Our target is a transcriptional regulator of the Lrp/AsnC family, from a Nitrososphaerota archaeon. The site is the face of a beta sheet and its neighboring loops, with a hydrophobic center and a more polar rim.

Target sequence: MSAQRKQKAFVLLKVEPGHERDVMNNLMEFDEVREVHIIPGEWDIIAVVEAEKGIVVSSDERVYDIVLDKIEKTKHVQDTNTMVSHFSKSK

We start from an 87-residue minibinder: SRLERFFERFKKELMELLDEQGYDEEEKEEIEEIAYQLFRPIEKANNLEAVYIVVMIFARAYVEDEEDAEEFIEKFREEFEREEEEQ

Predicted starting complex, target first:
């Protein structure tokens, strides 16, 4: 019943050529990363990140911390572009 | 362009489904803006598969009923496949 408040982010990644599957597999190991898709084009990967809201004063910063501390530090990741969604339904 | 037309149809149909799920106008406006921000870099690649991936992640992120989300996804997969064959 309860609508659990969750914050999602959609993260576009550029990764070192030839390491797309390595990065995908490493990203899937983070509990906060729900989906990882290898995509064609300028960006190599799109990831869906979820974080639980409500613990900190600014919940937007929670997903950015995950991107900065985990995703951007993942080996072979060269660049990211993050779009935060404040309204999503948990499933 | 064909990609723009598919994206506009995706947006329209997603918003209708989100109405049924109880999203209000502010929530839908945010979701639409994020969809647009993702579409812009993907449109440059001119790639149907990338647009379909956006369809998948949005349906799964915002549609509460998993069965409804998968039905939405499959509908757009079929439409993209038809458009490719007509080229």
């Amino acid at each position: 019943m309860s609508a659990q408040r969750k914050q999602k982010a959609f993260v576009l990644l550029k990764v070192e050529p030839g390491h797309e599957r390595d990065v995908m597999n490493n990203l899937m190991e983070f509990d906060e990363v729900r989906e990882v898709h290898i995509i064609p084009g300028e960006w190599d990967i799109i990831a869906v990140v979820e974080a639980e809201k409500g613990i900190v004063v600014s919940s937007d910063e929670r997903v950015y911390d995950i991107v900065l501390d985990k995703i951007e530090k993942t080996k072979h990741v060269q660049d990211t572009n993050t779009m935060v969604s404040h309204f999503s339904k948990s499933k | 362009s064909r990609l723009e037309r598919f994206f506009e149809r995706f947006k329209k149909e997603l918003m209708e489904l989100l109405d049924e799920q109880g999203y209000d106008e502010e929530e839908k406006e945010e979701i639409e803006e994020i969809a647009y921000q993702l579409f812009r870099p993907i449109e440059k690649a001119n790639n149907l598969e990338a647009v379909y991936i956006v369809v998948m992640i949005f349906a799964r992120a915002y549609v509460e009923d998993e069965e409804d989300a998968e039905e939405f996804i499959e509908k757009f997969r079929e439409e993209f496949e038809r458009e490719e064959e007509e080229q």

Its second and third helices lie across the target's Phe10, Leu12, Ile46 and Met83. Every structure and every effect on binding that we discuss comes from computation rather than measurement. Each variant is compared with the best design so far, which we call the parent sequence.

## Variant 1: Q37R

We begin in helix 2, where the binder's Gln37 rests on the target's Met83. With arginine there, the design is expected to be a stronger binder, and it becomes the parent sequence. Arg37 still touches Met83, while the binder's Glu26 and Pro41 pick up the target's Phe87 and Trp43, respectively. The helix may settle differently, but the local contacts don't explain the gain.

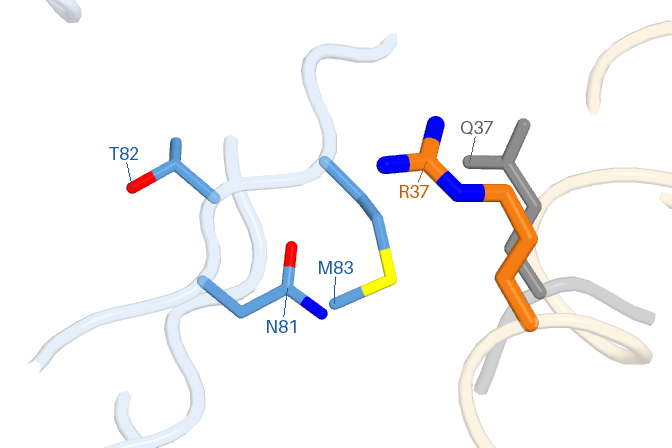
Q37R beside Asn81, Thr82 and Met83, with the old side chain gray, the new one orange and these target residues blue. Throughout, dashed lines are the polar contacts of just the one model drawn; the text follows the consensus of the predictions, so the two can differ.

## Variant 2: R37S

Now we shorten that arginine, which lies against the target's Met83, to serine. Predicted binding is about the same, so Arg37 stays. Serine also reaches Met83, suggesting that neither length nor positive charge is essential. The binder's Glu26 leaves the target's Phe87 at no evident cost.

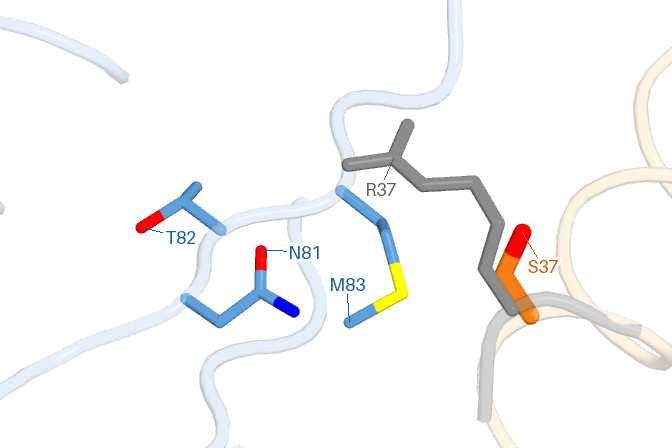
R37S, with the target's Asn81, Thr82 and Met83.

## Variant 3: N46G

The binder's Asn46, a loop residue with no lasting target contact, becomes glycine. We expect an equally strong binder, more or less, and keep the parent sequence. Glycine makes no steady contact either, which probably explains the indifference.

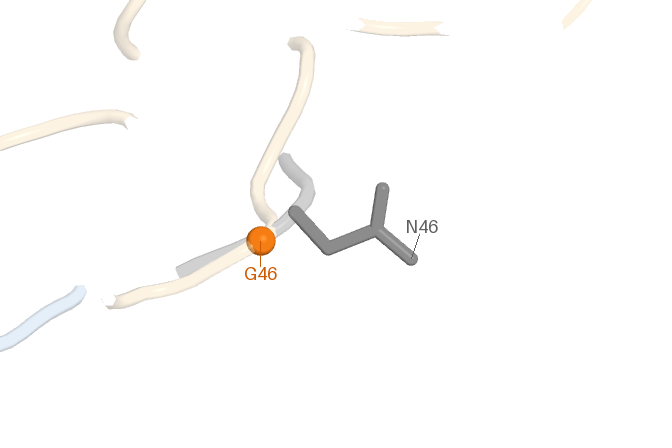
N46G, with no target residue near enough to be drawn.

## Variant 4: N47I

Next door, Asn47 touches the target's Pro40, and we replace it with isoleucine. This is expected to be a far weaker binder. Ile47 has no stable hold on the target, and distant contacts around the target's Phe87 rearrange. Perhaps a branched hydrophobic residue distorts this loop and shifts the helices.

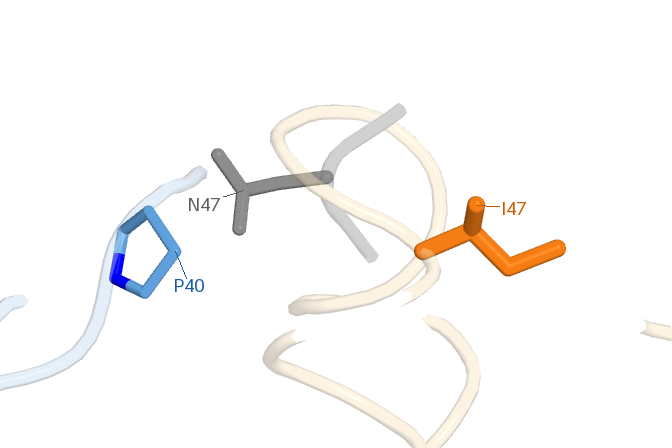
N47I near the target's Pro40.

## Variant 5: N47S

What if the same asparagine, against the target's Pro40, becomes serine? The expected strength hardly moves, and Asn47 stays. Serine only grazes Pro40, so the trouble with isoleucine probably lies more in its shape or greasiness than in the missing contact.

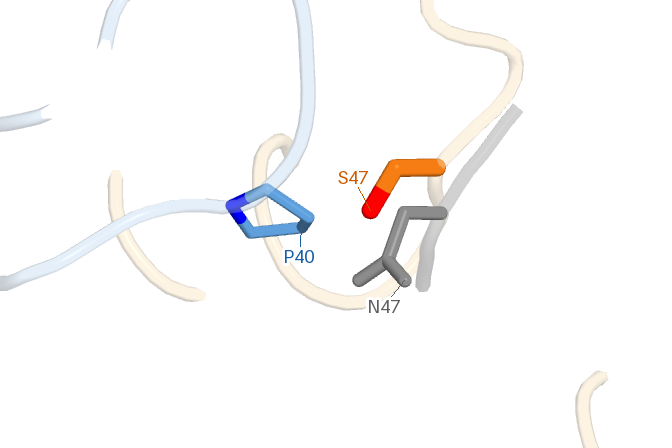
N47S near the target's Pro40.

## Variant 6: Y62M

In helix 3, Tyr62 contacts the target's Phe10 and Ser85 and hydrogen-bonds to that serine. Methionine here is expected to make a much weaker binder. It retains only Phe10, and the binder's Glu30 also loses its hold on Ser85. The aromatic ring plausibly fills and organizes this part of the interface as a flexible chain cannot.

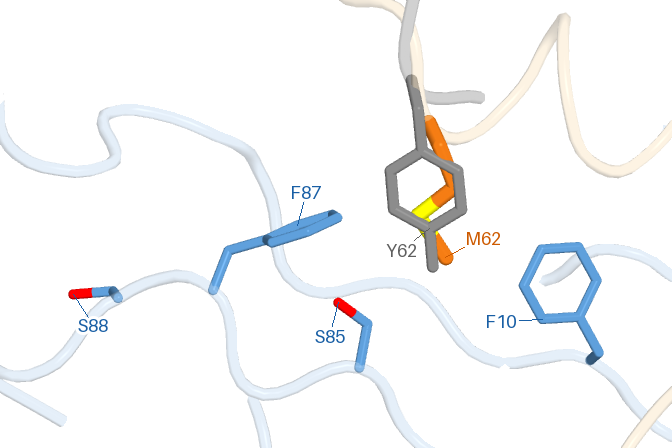
Y62M among the target's Phe10, Ser85 and Phe87.

## Variant 7: E27L

Glu27, in helix 2, leans on the target's Phe87 and forms a salt bridge with its Lys89. We substitute leucine, and the prediction is a weaker binder. Leu27 still meets Phe87 but cannot pair with the lysine, so the missing charge is a likely cause.

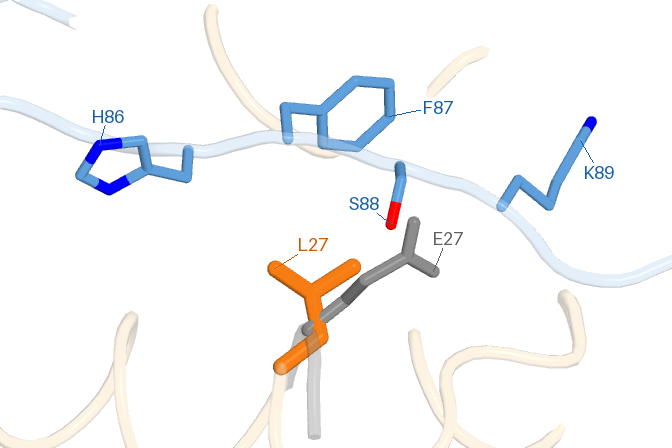
E27L beside the target's Phe87 and Lys89.

## Variant 8: E27F

Phenylalanine now replaces that same glutamate, the partner of the target's Phe87 and Lys89. It too is expected to give a weaker binder. The ring touches Phe87 with no salt bridge, and, as with leucine, the binder's Glu30 loses Phe87. Hydrophobic packing seems a poor substitute for the acid here.

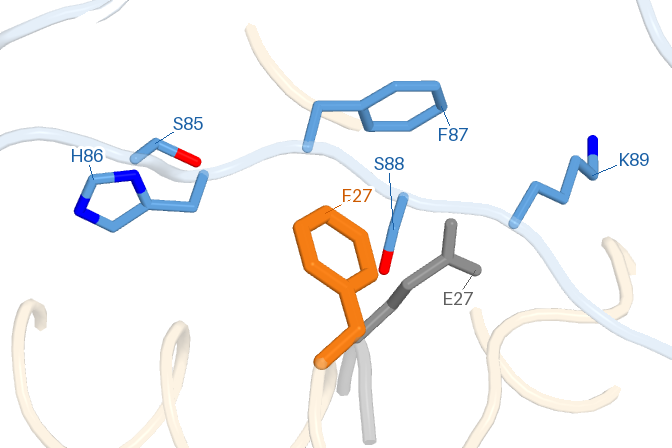
E27F along the target's Ser85 to Lys89.

## Variant 9: R37V

We return to Arg37, on the target's Met83, and try valine. The result is expected to be a weaker binder, although the Met83 contact survives. Since serine is tolerated, shortness is an unlikely cause; valine's branching close to the backbone may suit this helix poorly.

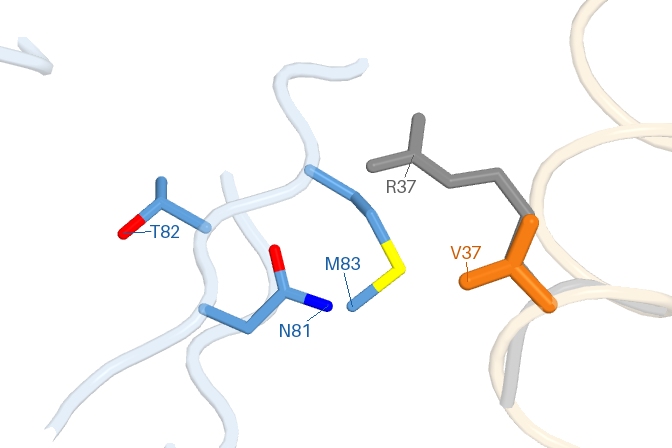
R37V, with the target's Asn81, Thr82 and Met83.

## Variant 10: L38F

The binder's Leu38 sits among the target's Phe10, Leu12, Ile46 and Met83. Enlarging it to phenylalanine is expected to yield a weaker binder. The ring keeps the same neighbors, but the binder's Arg60 loses its salt bridge to the target's Glu35. Leucine may already fill the space, so that extra bulk nudges the binder aside.

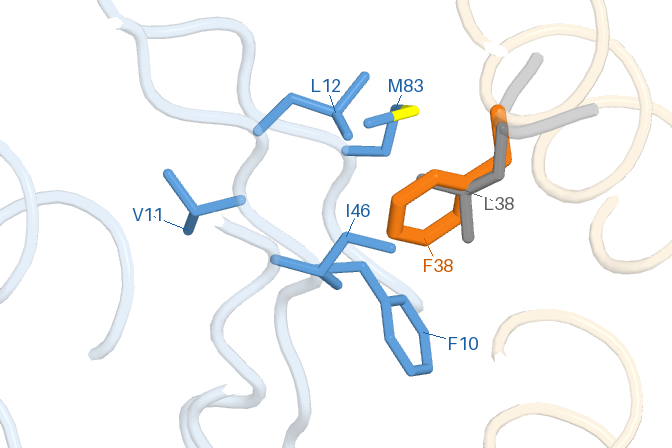
L38F among the target's Phe10, Leu12, Ile46 and Met83.

## Variant 11: A50E

Early in helix 3, Ala50 lies against the target's Pro40. With glutamate in its place, we expect a weaker binder. The new side chain reaches the target's Ile39 as well, while the binder's Tyr62 loses its hydrogen bond to the target's Ser85. Placing a charge against these nonpolar residues is probably costly.

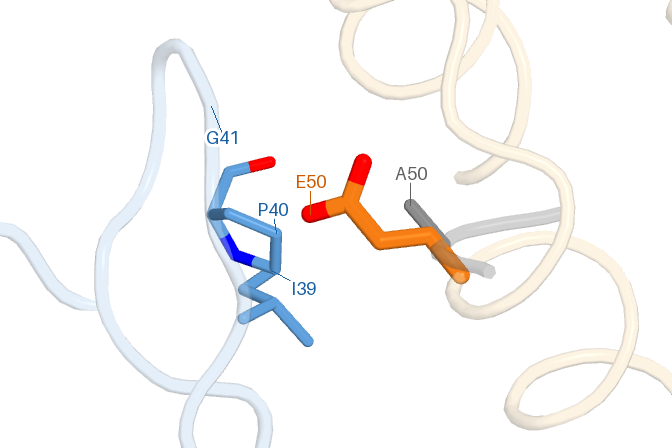
A50E beside the target's Ile39, Pro40 and Gly41.

## Variant 12: I53L

One turn along, Ile53 touches the target's His37 and Ile39, and we swap in its isomer, leucine. This variant is expected to be a weaker binder. Leu53 holds His37 but misses Ile39, which suggests that shape matters here even when size is unchanged.

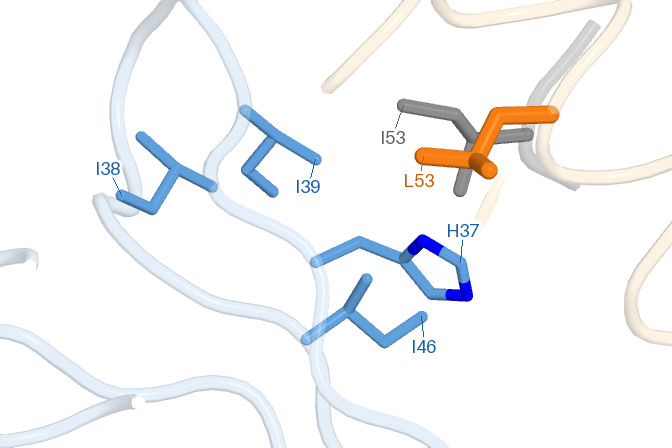
I53L, with the target's His37, Ile38, Ile39 and Ile46.

## Variant 13: A50M

Back at Ala50, the neighbor of the target's Pro40, we try methionine. A weaker binder is again predicted. Met50 trades Pro40 for the target's Ile39, which the binder's Ile53 no longer touches. With charged and nonpolar replacements both losing ground, limited room is the simplest reading.

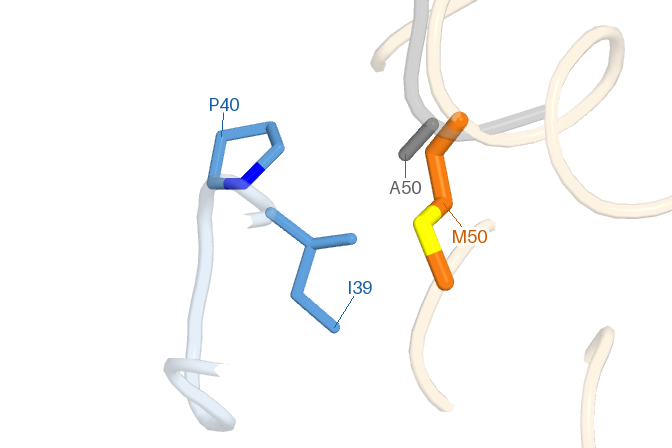
A50M beside the target's Ile39 and Pro40.

## Variant 14: E30T

The binder's Glu30 runs along the target's Ser85, His86 and Phe87, hydrogen-bonding to Ser85 and the backbone of His86. Mutation to threonine is expected to produce a weaker binder. Thr30 still touches Ser85 and Phe87, but the hydrogen bonds and the His86 contact are gone, probably for lack of reach.

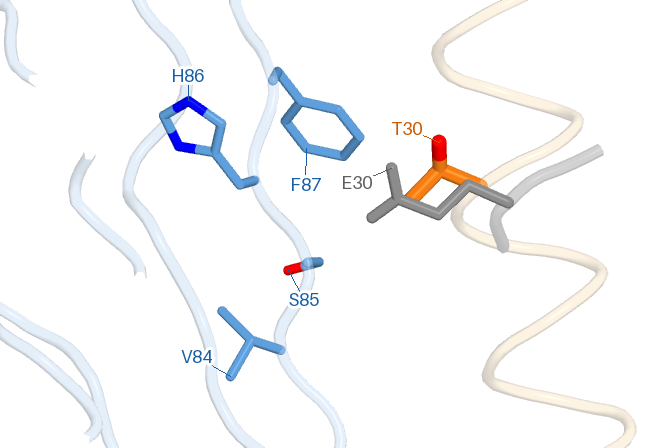
E30T along the target's Val84 to Phe87.

## Variant 15: P41E

Pro41, within helix 2, rests on the target's Trp43, and we change it to glutamate. This is expected to be a stronger binder, and it becomes the parent sequence, with Arg37 retained. Glu41 lies against the target's Leu12 and hydrogen-bonds to its Trp43 and Asn81. Those bonds may drive the gain, and removing proline may also relax the helix.

Farther off, the binder's Asp24 and Glu27 gain salt bridges to the target's Lys89 and Arg5, respectively. The binder's Glu30 and Tyr62 lose their hydrogen bonds to the target's Ser85, so those bonds appear dispensable in this setting.

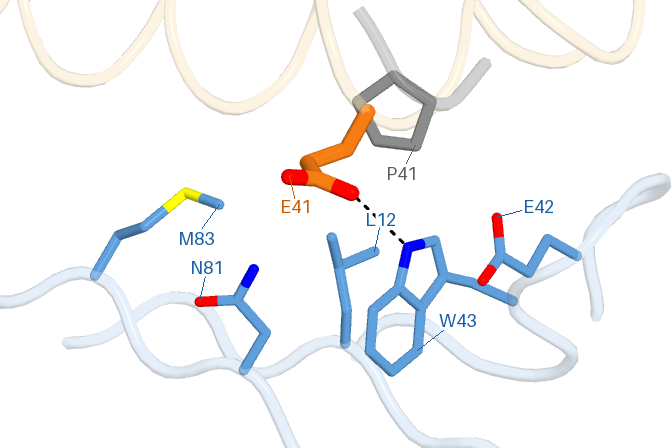
P41E among the target's Leu12, Trp43 and Asn81.

## Variant 16: Y23F

The binder's Tyr23, in a loop, touches the target's Arg5. Phenylalanine removes its hydroxyl, and is expected to give a binder of similar strength, so tyrosine stays. The ring still meets Arg5, suggesting that the hydroxyl adds little.

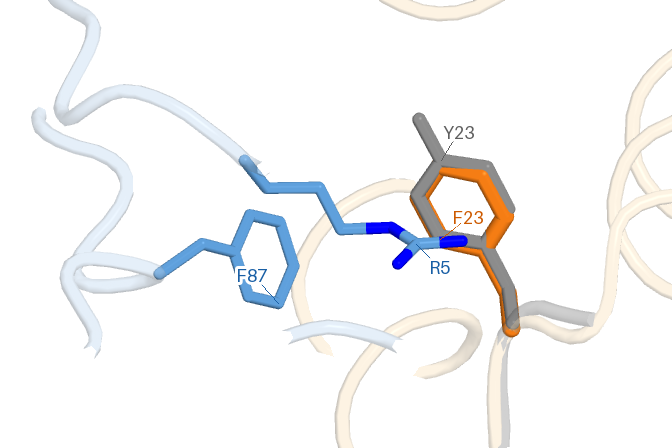
Y23F, with the target's Arg5 and Phe87.

## Variant 17: E64W

In another binder loop, Glu64 forms a salt bridge with the target's Arg5. We put in tryptophan, and predicted binding is essentially unchanged, so the parent sequence stands. Trp64 lies on the target's Lys89, which loses its bridges to the binder's Asp24 and Glu27, while the binder's Tyr62 regains its hydrogen bond. Gains and losses may cancel.

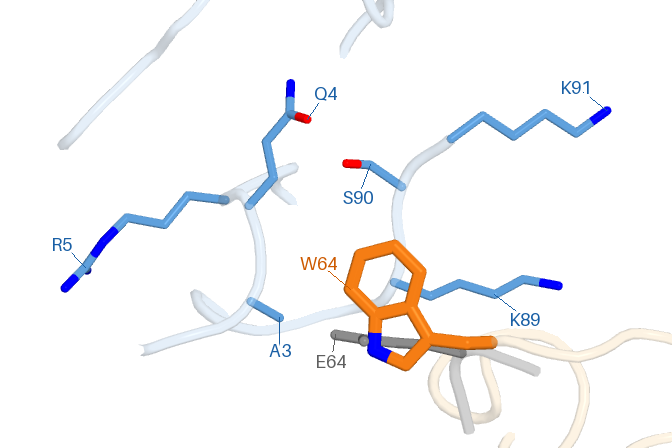
E64W near the target's Arg5 and Lys89.

## Variant 18: A45V

Ala45, at the end of helix 2, just brushes the target's Pro40 and Gly41. With valine there, the design is expected to be a far weaker binder. Val45 presses on Gly41, and the binder's Glu27 loses its salt bridges to the target's Arg5 and Lys89. The added bulk may act as a wedge, disturbing the other end of the interface.

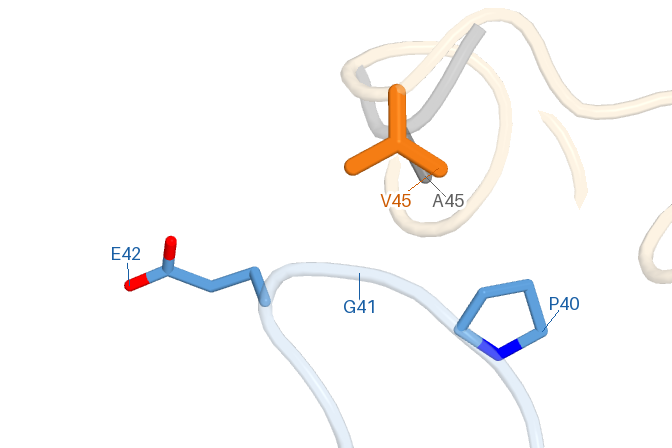
A45V beside the target's Pro40, Gly41 and Glu42.

## What the predictions favor

The best design carries Q37R and P41E. It has a confidently modelled interface and is expected to be a far stronger binder than the starting design.

Its sequence is: SRLERFFERFKKELMELLDEQGYDEEEKEEIEEIAYRLFREIEKANNLEAVYIVVMIFARAYVEDEEDAEEFIEKFREEFEREEEEQ

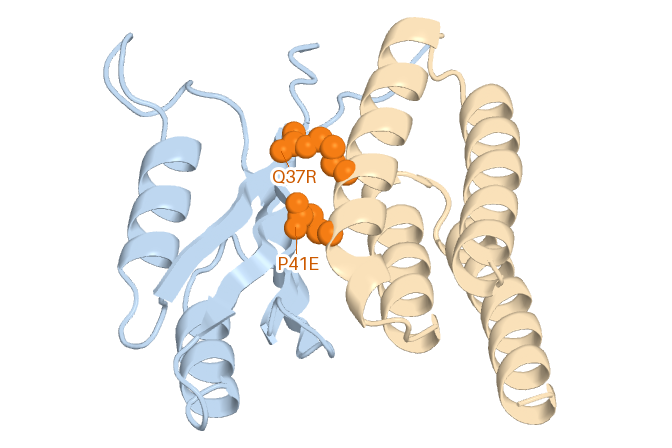
The final complex, with the target pale blue, the binder pale orange and the mutated side chains, Arg37 and Glu41, as orange spheres.

So what does this target want? At the center, the predictions favor closely fitted hydrophobic side chains. The binder's Ile34, Leu38, Ile57 and Tyr62 gather around the target's Phe10, and the binder's Ile53 covers the target's His37 and Ile39. Leucine is preferred to phenylalanine at binder position 38, isoleucine to leucine at 53, and tyrosine, strongly, to methionine at 62.

Around that center, they favor glutamates: at binder position 41 for the target's Trp43 and Asn81, at 30 for its His86 backbone, and at 27 for its Arg5 and Lys89. Binder position 37 does well with arginine or serine, and 47 with a small polar residue, while 23, 46 and 64 tolerate the mutations tried.

The changes to avoid are hydrophobic replacements at 27, a short side chain at 30, valine at 37 and isoleucine at 47. And at 45 and 50, where the binder approaches the target's Pro40 loop, the predictions favor staying as small as alanine.